# Reworking a helical minibinder for a Knr4/Smi1-like protein

The surface our binder covers belongs to a Knr4/Smi1-like domain-containing protein from Alkalihalobacillus. It consists largely of loops, flanked by a helix and a few strands, with aromatic and aliphatic side chains scattered among charged ones.

Target sequence: MKSWTKQQLKEVWKERSVYKPGEVLTNELLFAVETSLNLSLPTLYKQLMKIQNGGELSVPIYPSEELPYVIHYLQEIELEKGVGLSKVFIEEFHLPNELILITGDLFSWLAFDYRLNLDEPRVVFFYEEDGVWQEIEVAETFEQFIGLFIQYEES

The binder has 68 residues and meets this surface with two helices.

Starting binder: RRARLEKIVEEMEELIAIQEEKLKELFEKILSGGSKNAELYKNAYLYYKKQFKRSIKRYREYIRRLAR

This is the structural model for those sequences.
């Protein structure tokens, strides 16, 4: 059982980045977003986002060794921007339902995927190939996903 | 309907700005970089350049929808 300290989570965020984080993530804002999405966000993700509400990652994440995709930032948790627009982008771009989109570039998205478990989403990377969404499971939980960052710091 | 489209366009503008800033950052790393990381930075630069071009094309499409 891993326990992440506040300092370890703070190190996930890159210092001095041009990526502007969102509003400070209050419990009120978080509740409003979860209510709007009708889904509960993972506890560790909420802790991370309370330190800084989105922004550039100190270490980029590569969802696949074989494909050229890279994830450099996480989107803010807000009602009218970032994570709060998940349903809008799902409808507009015809992504599967039961996702929360936590970062993306219109043509690829990292998402919490609730299709198999409404209480504990897996982390899935979606990318468009010839007009069809493809999927790669990056991690079974957000806790497992975040463990990739700690691994880089140790080496 | 128009309000939804405006939110999508605003998010596109933010994403395009991020892509553009990353391109600048990667270009500077290519110019100043050591030989070991030069190919990695070049491959990332080409990726973001492709994504930037795709994003601009889709952004123009959405701007035209707003103009209607």
């Amino acid at each position: 059982m891993k326990s992440w300290t506040k300092q370890q989570l703070k190190e996930v965020w890159k210092e001095r980045s041009v990526y502007k984080p969102g509003e400070v993530l209050t419990n009120e804002l978080l509740f409003a977003v979860e209510t709007s999405l009708n889904l509960s966000l993972p506890t560790l993700y909420k802790q991370l986002m309370k330190i800084q509400n989105g922004g550039e990652l100190s270490v980029p994440i590569y969802p696949s060794e074989e494909l050229p995709y890279v994830i450099h930032y996480l989107q803010e948790i807000e009602l009218e921007k970032g994570v709060g627009l998940s349903k809008v982008f799902i409808e507009e771009f015809h992504l599967p339902n039961e996702l929360i989109l936590i970062t993306g570039d219109l043509f690829s998205w990292l998402a919490f995927d609730y299709r198999l478990n409404l209480d504990e989403p897996r982390v899935v990377f979606f990318y468009e190939e010839d007009g069809v969404w493809q999927e790669i499971e990056v991690a079974e939980t957000f806790e497992q996903f975040i463990g990739l960052f700690i691994q880089y710091e140790e080496s | 309907r128009r309000a939804r489209l405006e939110k999508i366009v605003e998010e596109m503008e933010e994403l395009i700005a991020i892509q553009e800033e990353k391109l600048k950052e990667l270009f500077e790393k290519i110019l100043s970089g050591g030989s070991k990381n030069a190919e990695l930075y070049k491959n990332a630069y080409l990726y973001y350049k492709k994504q930037f071009k795709r994003s601009i094309k889709r952004y123009r499409e959405y701007i035209r929808r707003l103009a209607r």

All structures and binding effects here are predictions from computer models, not measurements. Each design makes replacements in the baseline, the best binder so far.

## p.Lys7Leu

Binder Lys7, in the first helix, forms a salt bridge with target Glu80 and rests against Leu85. Should it become leucine, recognition of the target is predicted to improve. Leu7 packs against both residues, so nonpolar contact here may be worth more than the salt bridge. This becomes the baseline.

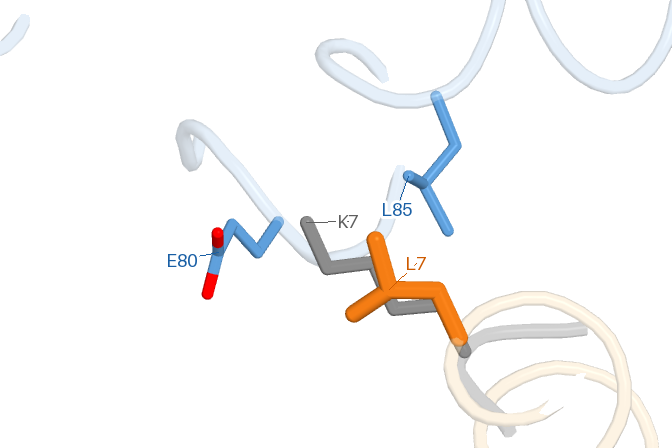
p.Lys7Leu beside target Glu80 and Leu85, with the old side chain gray, the new one orange and target residues blue. Each close-up shows one of several predicted models, with close polar atoms joined by dashes; the text goes by what most predictions agree on, which may be fewer bonds.

## p.Ser55Asn

Ser55, in the second helix, only grazes target Asp105, Leu106 and Phe107. Following its replacement with asparagine, the complex shows impaired binding in the model. Asn55 hydrogen-bonds to the backbone of Asp105 and touches Leu106. Those contacts don't explain the loss, though space may be tight. Serine stays.

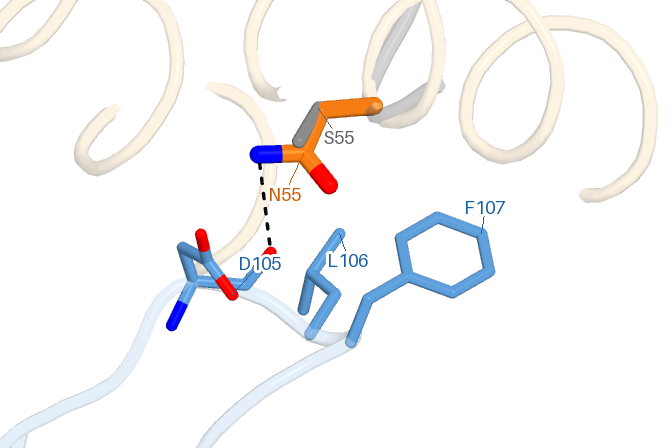
p.Ser55Asn with target Asp105, Leu106 and Phe107.

## p.Tyr62Asn

Further along that helix, binder Tyr62 lies against target Glu92 and hydrogen-bonds to it. Owing to the switch to asparagine, the modelled complex weakens greatly. No reliable binding arrangement emerges. Asparagine presumably lacks the reach and broad face of tyrosine, which we keep.

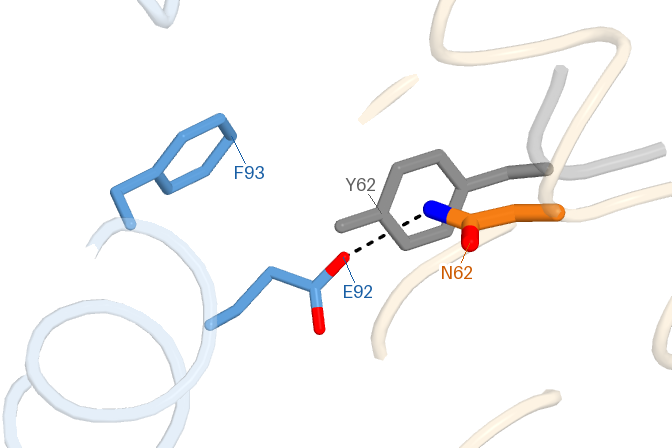
p.Tyr62Asn with target Glu92 and Phe93.

## p.Lys22Leu

Lys22, in the first helix, pairs with target Glu56 and touches His72, but sits near the similarly charged Lys14. Leucine here seems to enhance predicted affinity. It packs against target Val70 and His72, while binder Leu15 gains contact with target Trp109. Added nonpolar packing and relief from repulsion plausibly outweigh the lost ion pair. Leu22 joins the baseline.

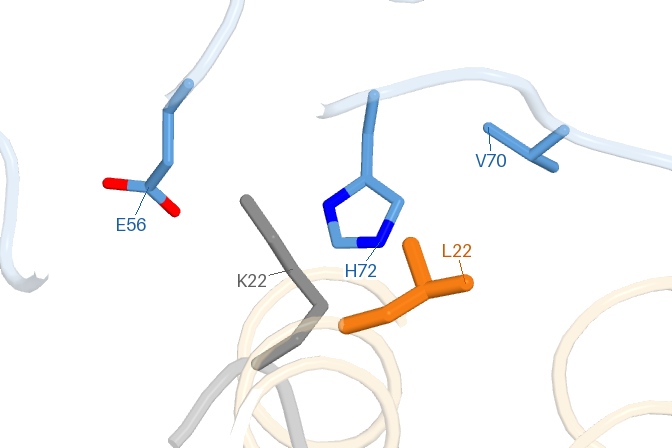
p.Lys22Leu with target Glu56, Val70 and His72.

## p.Leu15Arg and p.Leu22Ile

Binder Leu15 rests on target Trp109, and Leu22 on Val70 and His72. Versus the baseline, the variant with both replacements is predicted to be a far weaker binder. Arg15 hydrogen-bonds to target Tyr73 and Gln75 and touches Leu106 but leaves Trp109, while Ile22 loses Val70. Burying a charge may be costly, although either replacement could be responsible. Both are dropped.

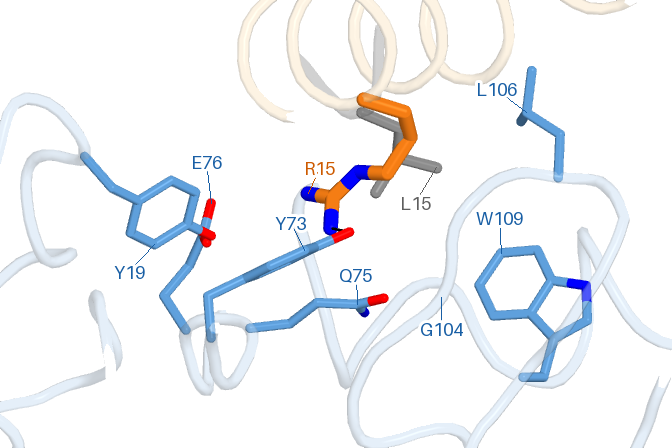
p.Leu15Arg with target residues including Tyr73, Gln75, Leu106 and Trp109.

## p.Glu21Ile and p.Tyr48His

Glu21, in the first helix, touches target Val18. Tyr48, in the second, packs against target Tyr69 and Val70 and hydrogen-bonds to the latter's backbone. Should both be replaced, recognition is expected to improve.

The new residues keep those contacts, and binder Gln51 gains hydrogen bonds to target Asp105 and Ser108. Isoleucine may suit a valine neighbor better, and the smaller histidine may let its helix settle, but their contributions cannot be separated. Both enter the baseline.

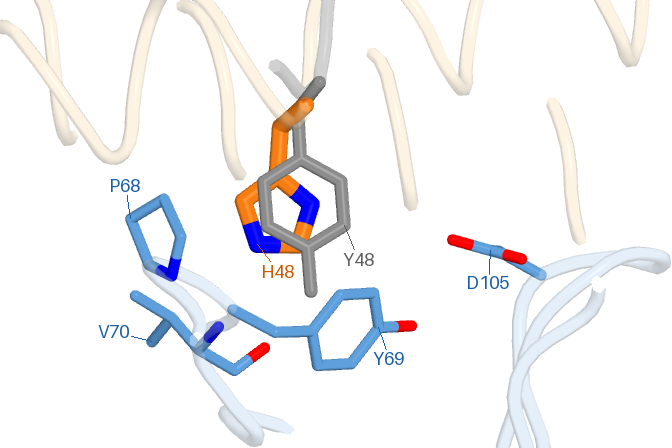
p.Tyr48His with target Pro68, Tyr69, Val70 and Asp105.

## p.Gln51Asn

Binder Gln51 now hydrogen-bonds to target Asp105 and Ser108. Following its shortening to asparagine, the complex shows essentially unchanged computed binding. Asn51 reaches the same partners, suggesting that either amide will serve. The baseline retains glutamine.

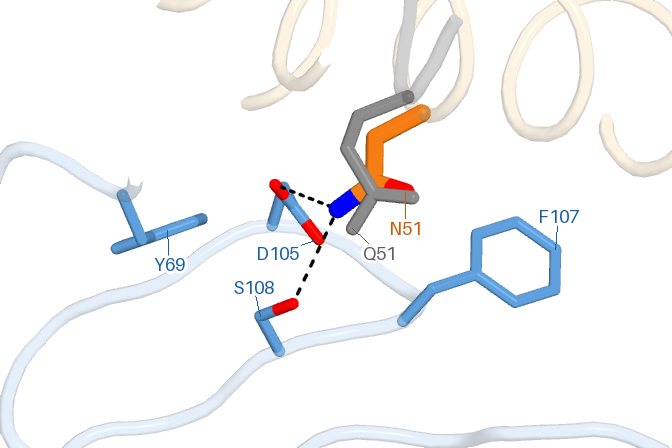
p.Gln51Asn with target Tyr69, Asp105, Phe107 and Ser108.

## p.Leu40Phe and p.Asn43Arg

Early in the second helix, Leu40 touches the target's Tyr62, and Asn43 its Pro68. With both replaced, the predicted complex stays about as strong as before. Phe40 additionally reaches Pro68, and Arg43 hydrogen-bonds to the backbone of target Glu66. These contacts may be too exposed to matter, and neither replacement is kept.

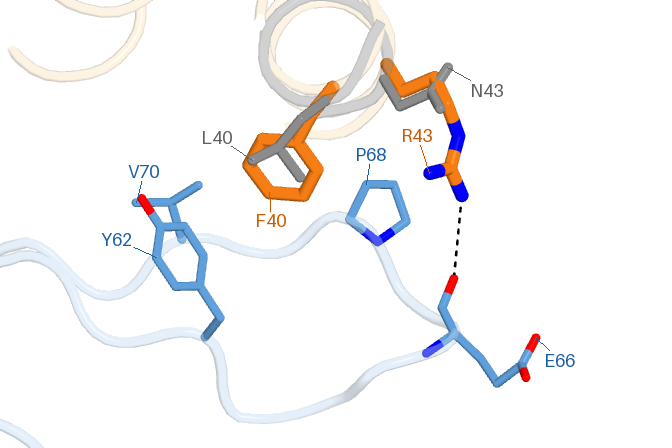
p.Leu40Phe and p.Asn43Arg with target Tyr62, Glu66, Pro68 and Val70.

## p.Leu15Ile and p.Arg58Lys

In the baseline, Leu15 contacts target Leu106 and Trp109, while Arg58, in the second helix, lies against target Phe93 and Phe107. These replacements together seem to leave predicted affinity intact. Ile15 trades Trp109 for Asp105, and Lys58 keeps both rings. Each preserves its predecessor's chemistry, which probably explains the tolerance. The baseline stands.

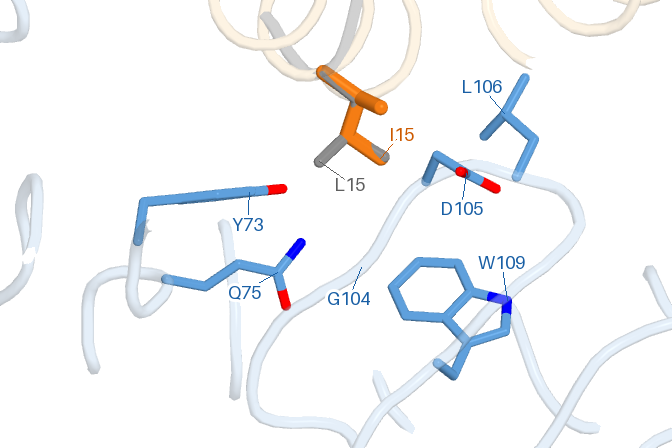
p.Leu15Ile with target residues including Asp105, Leu106 and Trp109.

## p.Leu15Ile

This design changes only Leu15, the neighbor of target Leu106 and Trp109. Versus the baseline, it is predicted to be about as good a binder. Ile15 touches both residues, plus Asp105, so the site apparently accepts either aliphatic shape. Leucine stays.

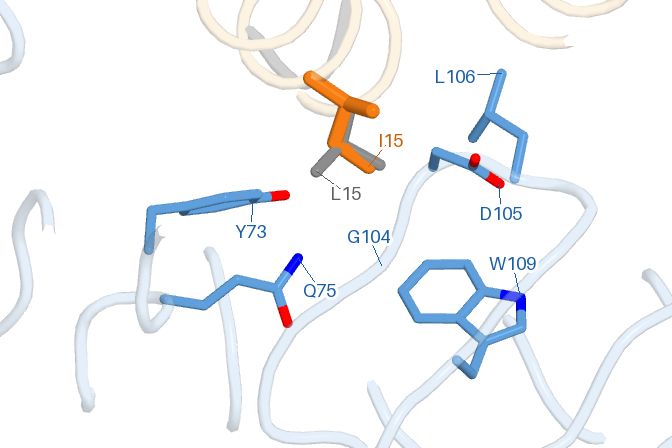
p.Leu15Ile alone, with target residues including Asp105, Leu106 and Trp109.

## p.Glu25Leu and p.Leu40Phe

Glu25, in the first helix, pairs with target Lys14 but lies near the acidic Glu56, while Leu40 touches target Tyr62. Should both be replaced, predicted recognition continues much as before. Phe40 keeps that contact, and Leu25 merely brushes target Lys14 and His72. Losing an attraction and a repulsion together may cancel out. Neither is adopted.

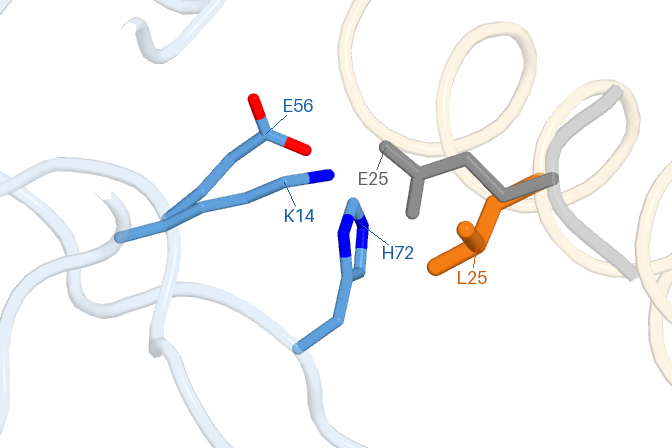
p.Glu25Leu with target Lys14, Glu56 and His72.

## p.Glu14Asp and p.Ile18Gly

In the first helix, Glu14 pairs with target Lys81 near the like-charged Glu76, and Ile18 packs against target Tyr19 and Tyr73. Following both replacements, modelled binding is about the same. Asp14 pairs with target Lys20 instead, and the binder's backbone hydrogen-bonds to target Tyr19 and His72, perhaps offsetting the lost packing. The baseline is unchanged.

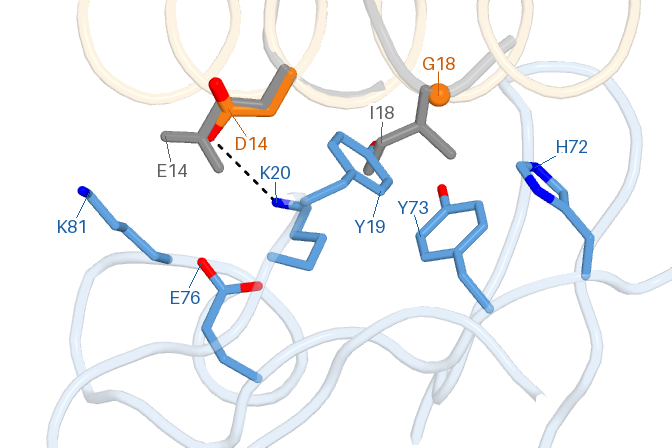
p.Glu14Asp and p.Ile18Gly with target residues including Tyr19, Lys20, His72 and Lys81.

## p.Ile18Gly

Here only Ile18 changes, giving up the side chain that meets target Tyr19 and Tyr73. The computed complex stays about as strong as before. Gly18's backbone again bonds to target His72, and binder Glu14 reaches target Tyr19 and Lys20, so that rearrangement does not need aspartate. Closer approach may compensate for the missing bulk. We keep isoleucine.

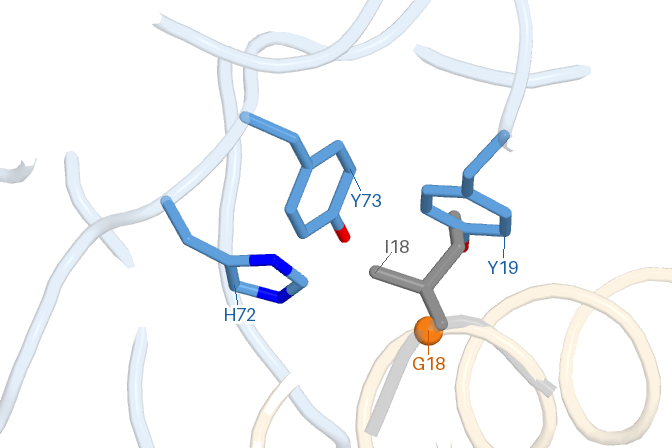
p.Ile18Gly with target Tyr19, His72 and Tyr73.

## p.Glu10Ala and p.Ser35Gly

Neither Glu10, in the first helix, nor Ser35, in the second, makes lasting contact with the target. Replacing them seems to leave predicted affinity intact. The new residues also stay clear of the interface, the likely reason, and are not carried forward.

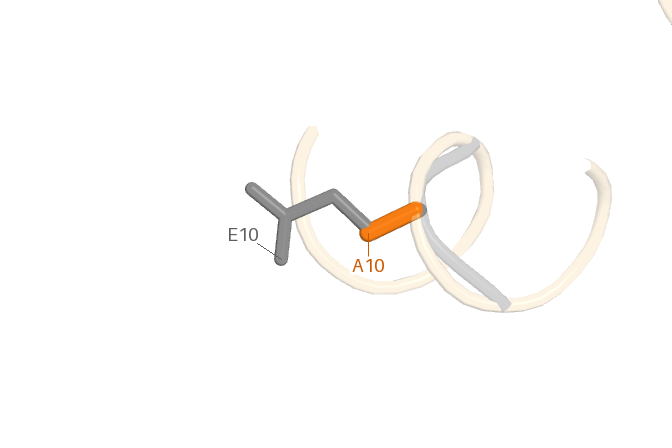
p.Glu10Ala, with no target residue near enough to draw.

## p.Asn43Gln

Binder Asn43 sits against target Pro68. Versus the baseline, the glutamine variant is expected to bind about equally well. Gln43 touches the same proline, and its extra length apparently offers little. Asparagine remains.

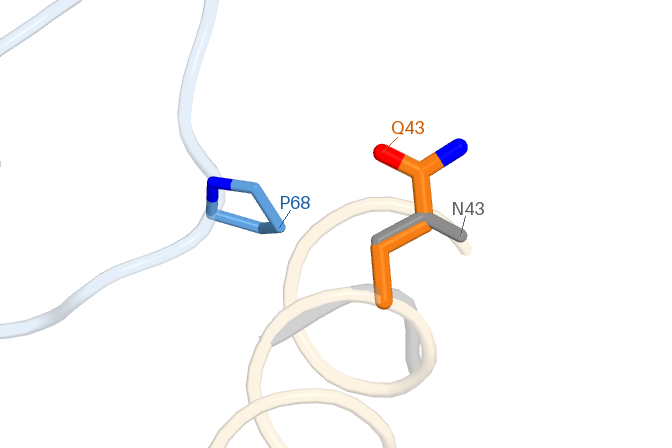
p.Asn43Gln with target Pro68.

## p.Tyr47Ala

Tyr47, in the second helix, covers target Leu67, Pro68 and Tyr69. Should it shrink to alanine, predicted recognition continues essentially unaltered. Ala47 retains Pro68 and Tyr69, while binder Gln51 exchanges its hydrogen bonds for one to the backbone of target Phe107. The ring appears dispensable, but removing it gains nothing, so it stays.

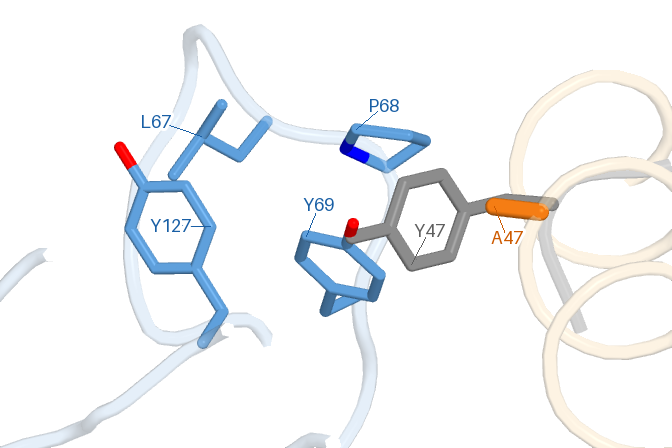
p.Tyr47Ala with target Leu67, Pro68, Tyr69 and Tyr127.

## What this target wants

The best design combines p.Lys7Leu, p.Glu21Ile, p.Lys22Leu and p.Tyr48His. It is predicted to bind far better than the starting binder, with a confidently modelled interface.

Final binder: RRARLELIVEEMEELIAIQEILLKELFEKILSGGSKNAELYKNAYLYHKKQFKRSIKRYREYIRRLAR

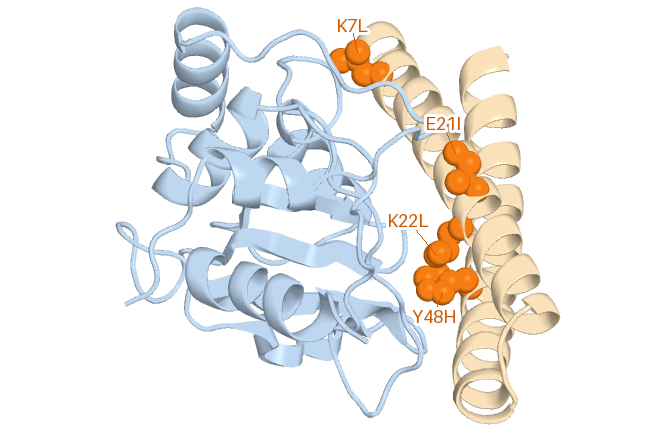
The final complex, with the target pale blue, the binder pale orange and side chains that differ from the start shown as orange spheres.

Along the binder's first helix, the predictions favor aliphatic side chains: leucine at 7 against target Leu85, leucine or isoleucine at 15 by target Leu106 and Trp109, and leucine at 22 against target Val70 and His72. Binder Ile21 and His48 are favored as a pair.

Along the second helix, they favor tyrosine at 62 facing target Glu92, a small serine at 55, an amide at 51 for target Asp105 and Ser108, and a long basic side chain at 58 against target Phe93 and Phe107. Binder Arg4, Ile8, Met12, Arg54 and Arg65 also make contact but remain untested, while positions 18, 40, 43 and 47 tolerate the changes tried.

The predictions argue against asparagine at 55, and strongly against asparagine at 62 or combining Arg15 with Ile22. On this surface, they reward well-placed nonpolar packing even at the price of a salt bridge.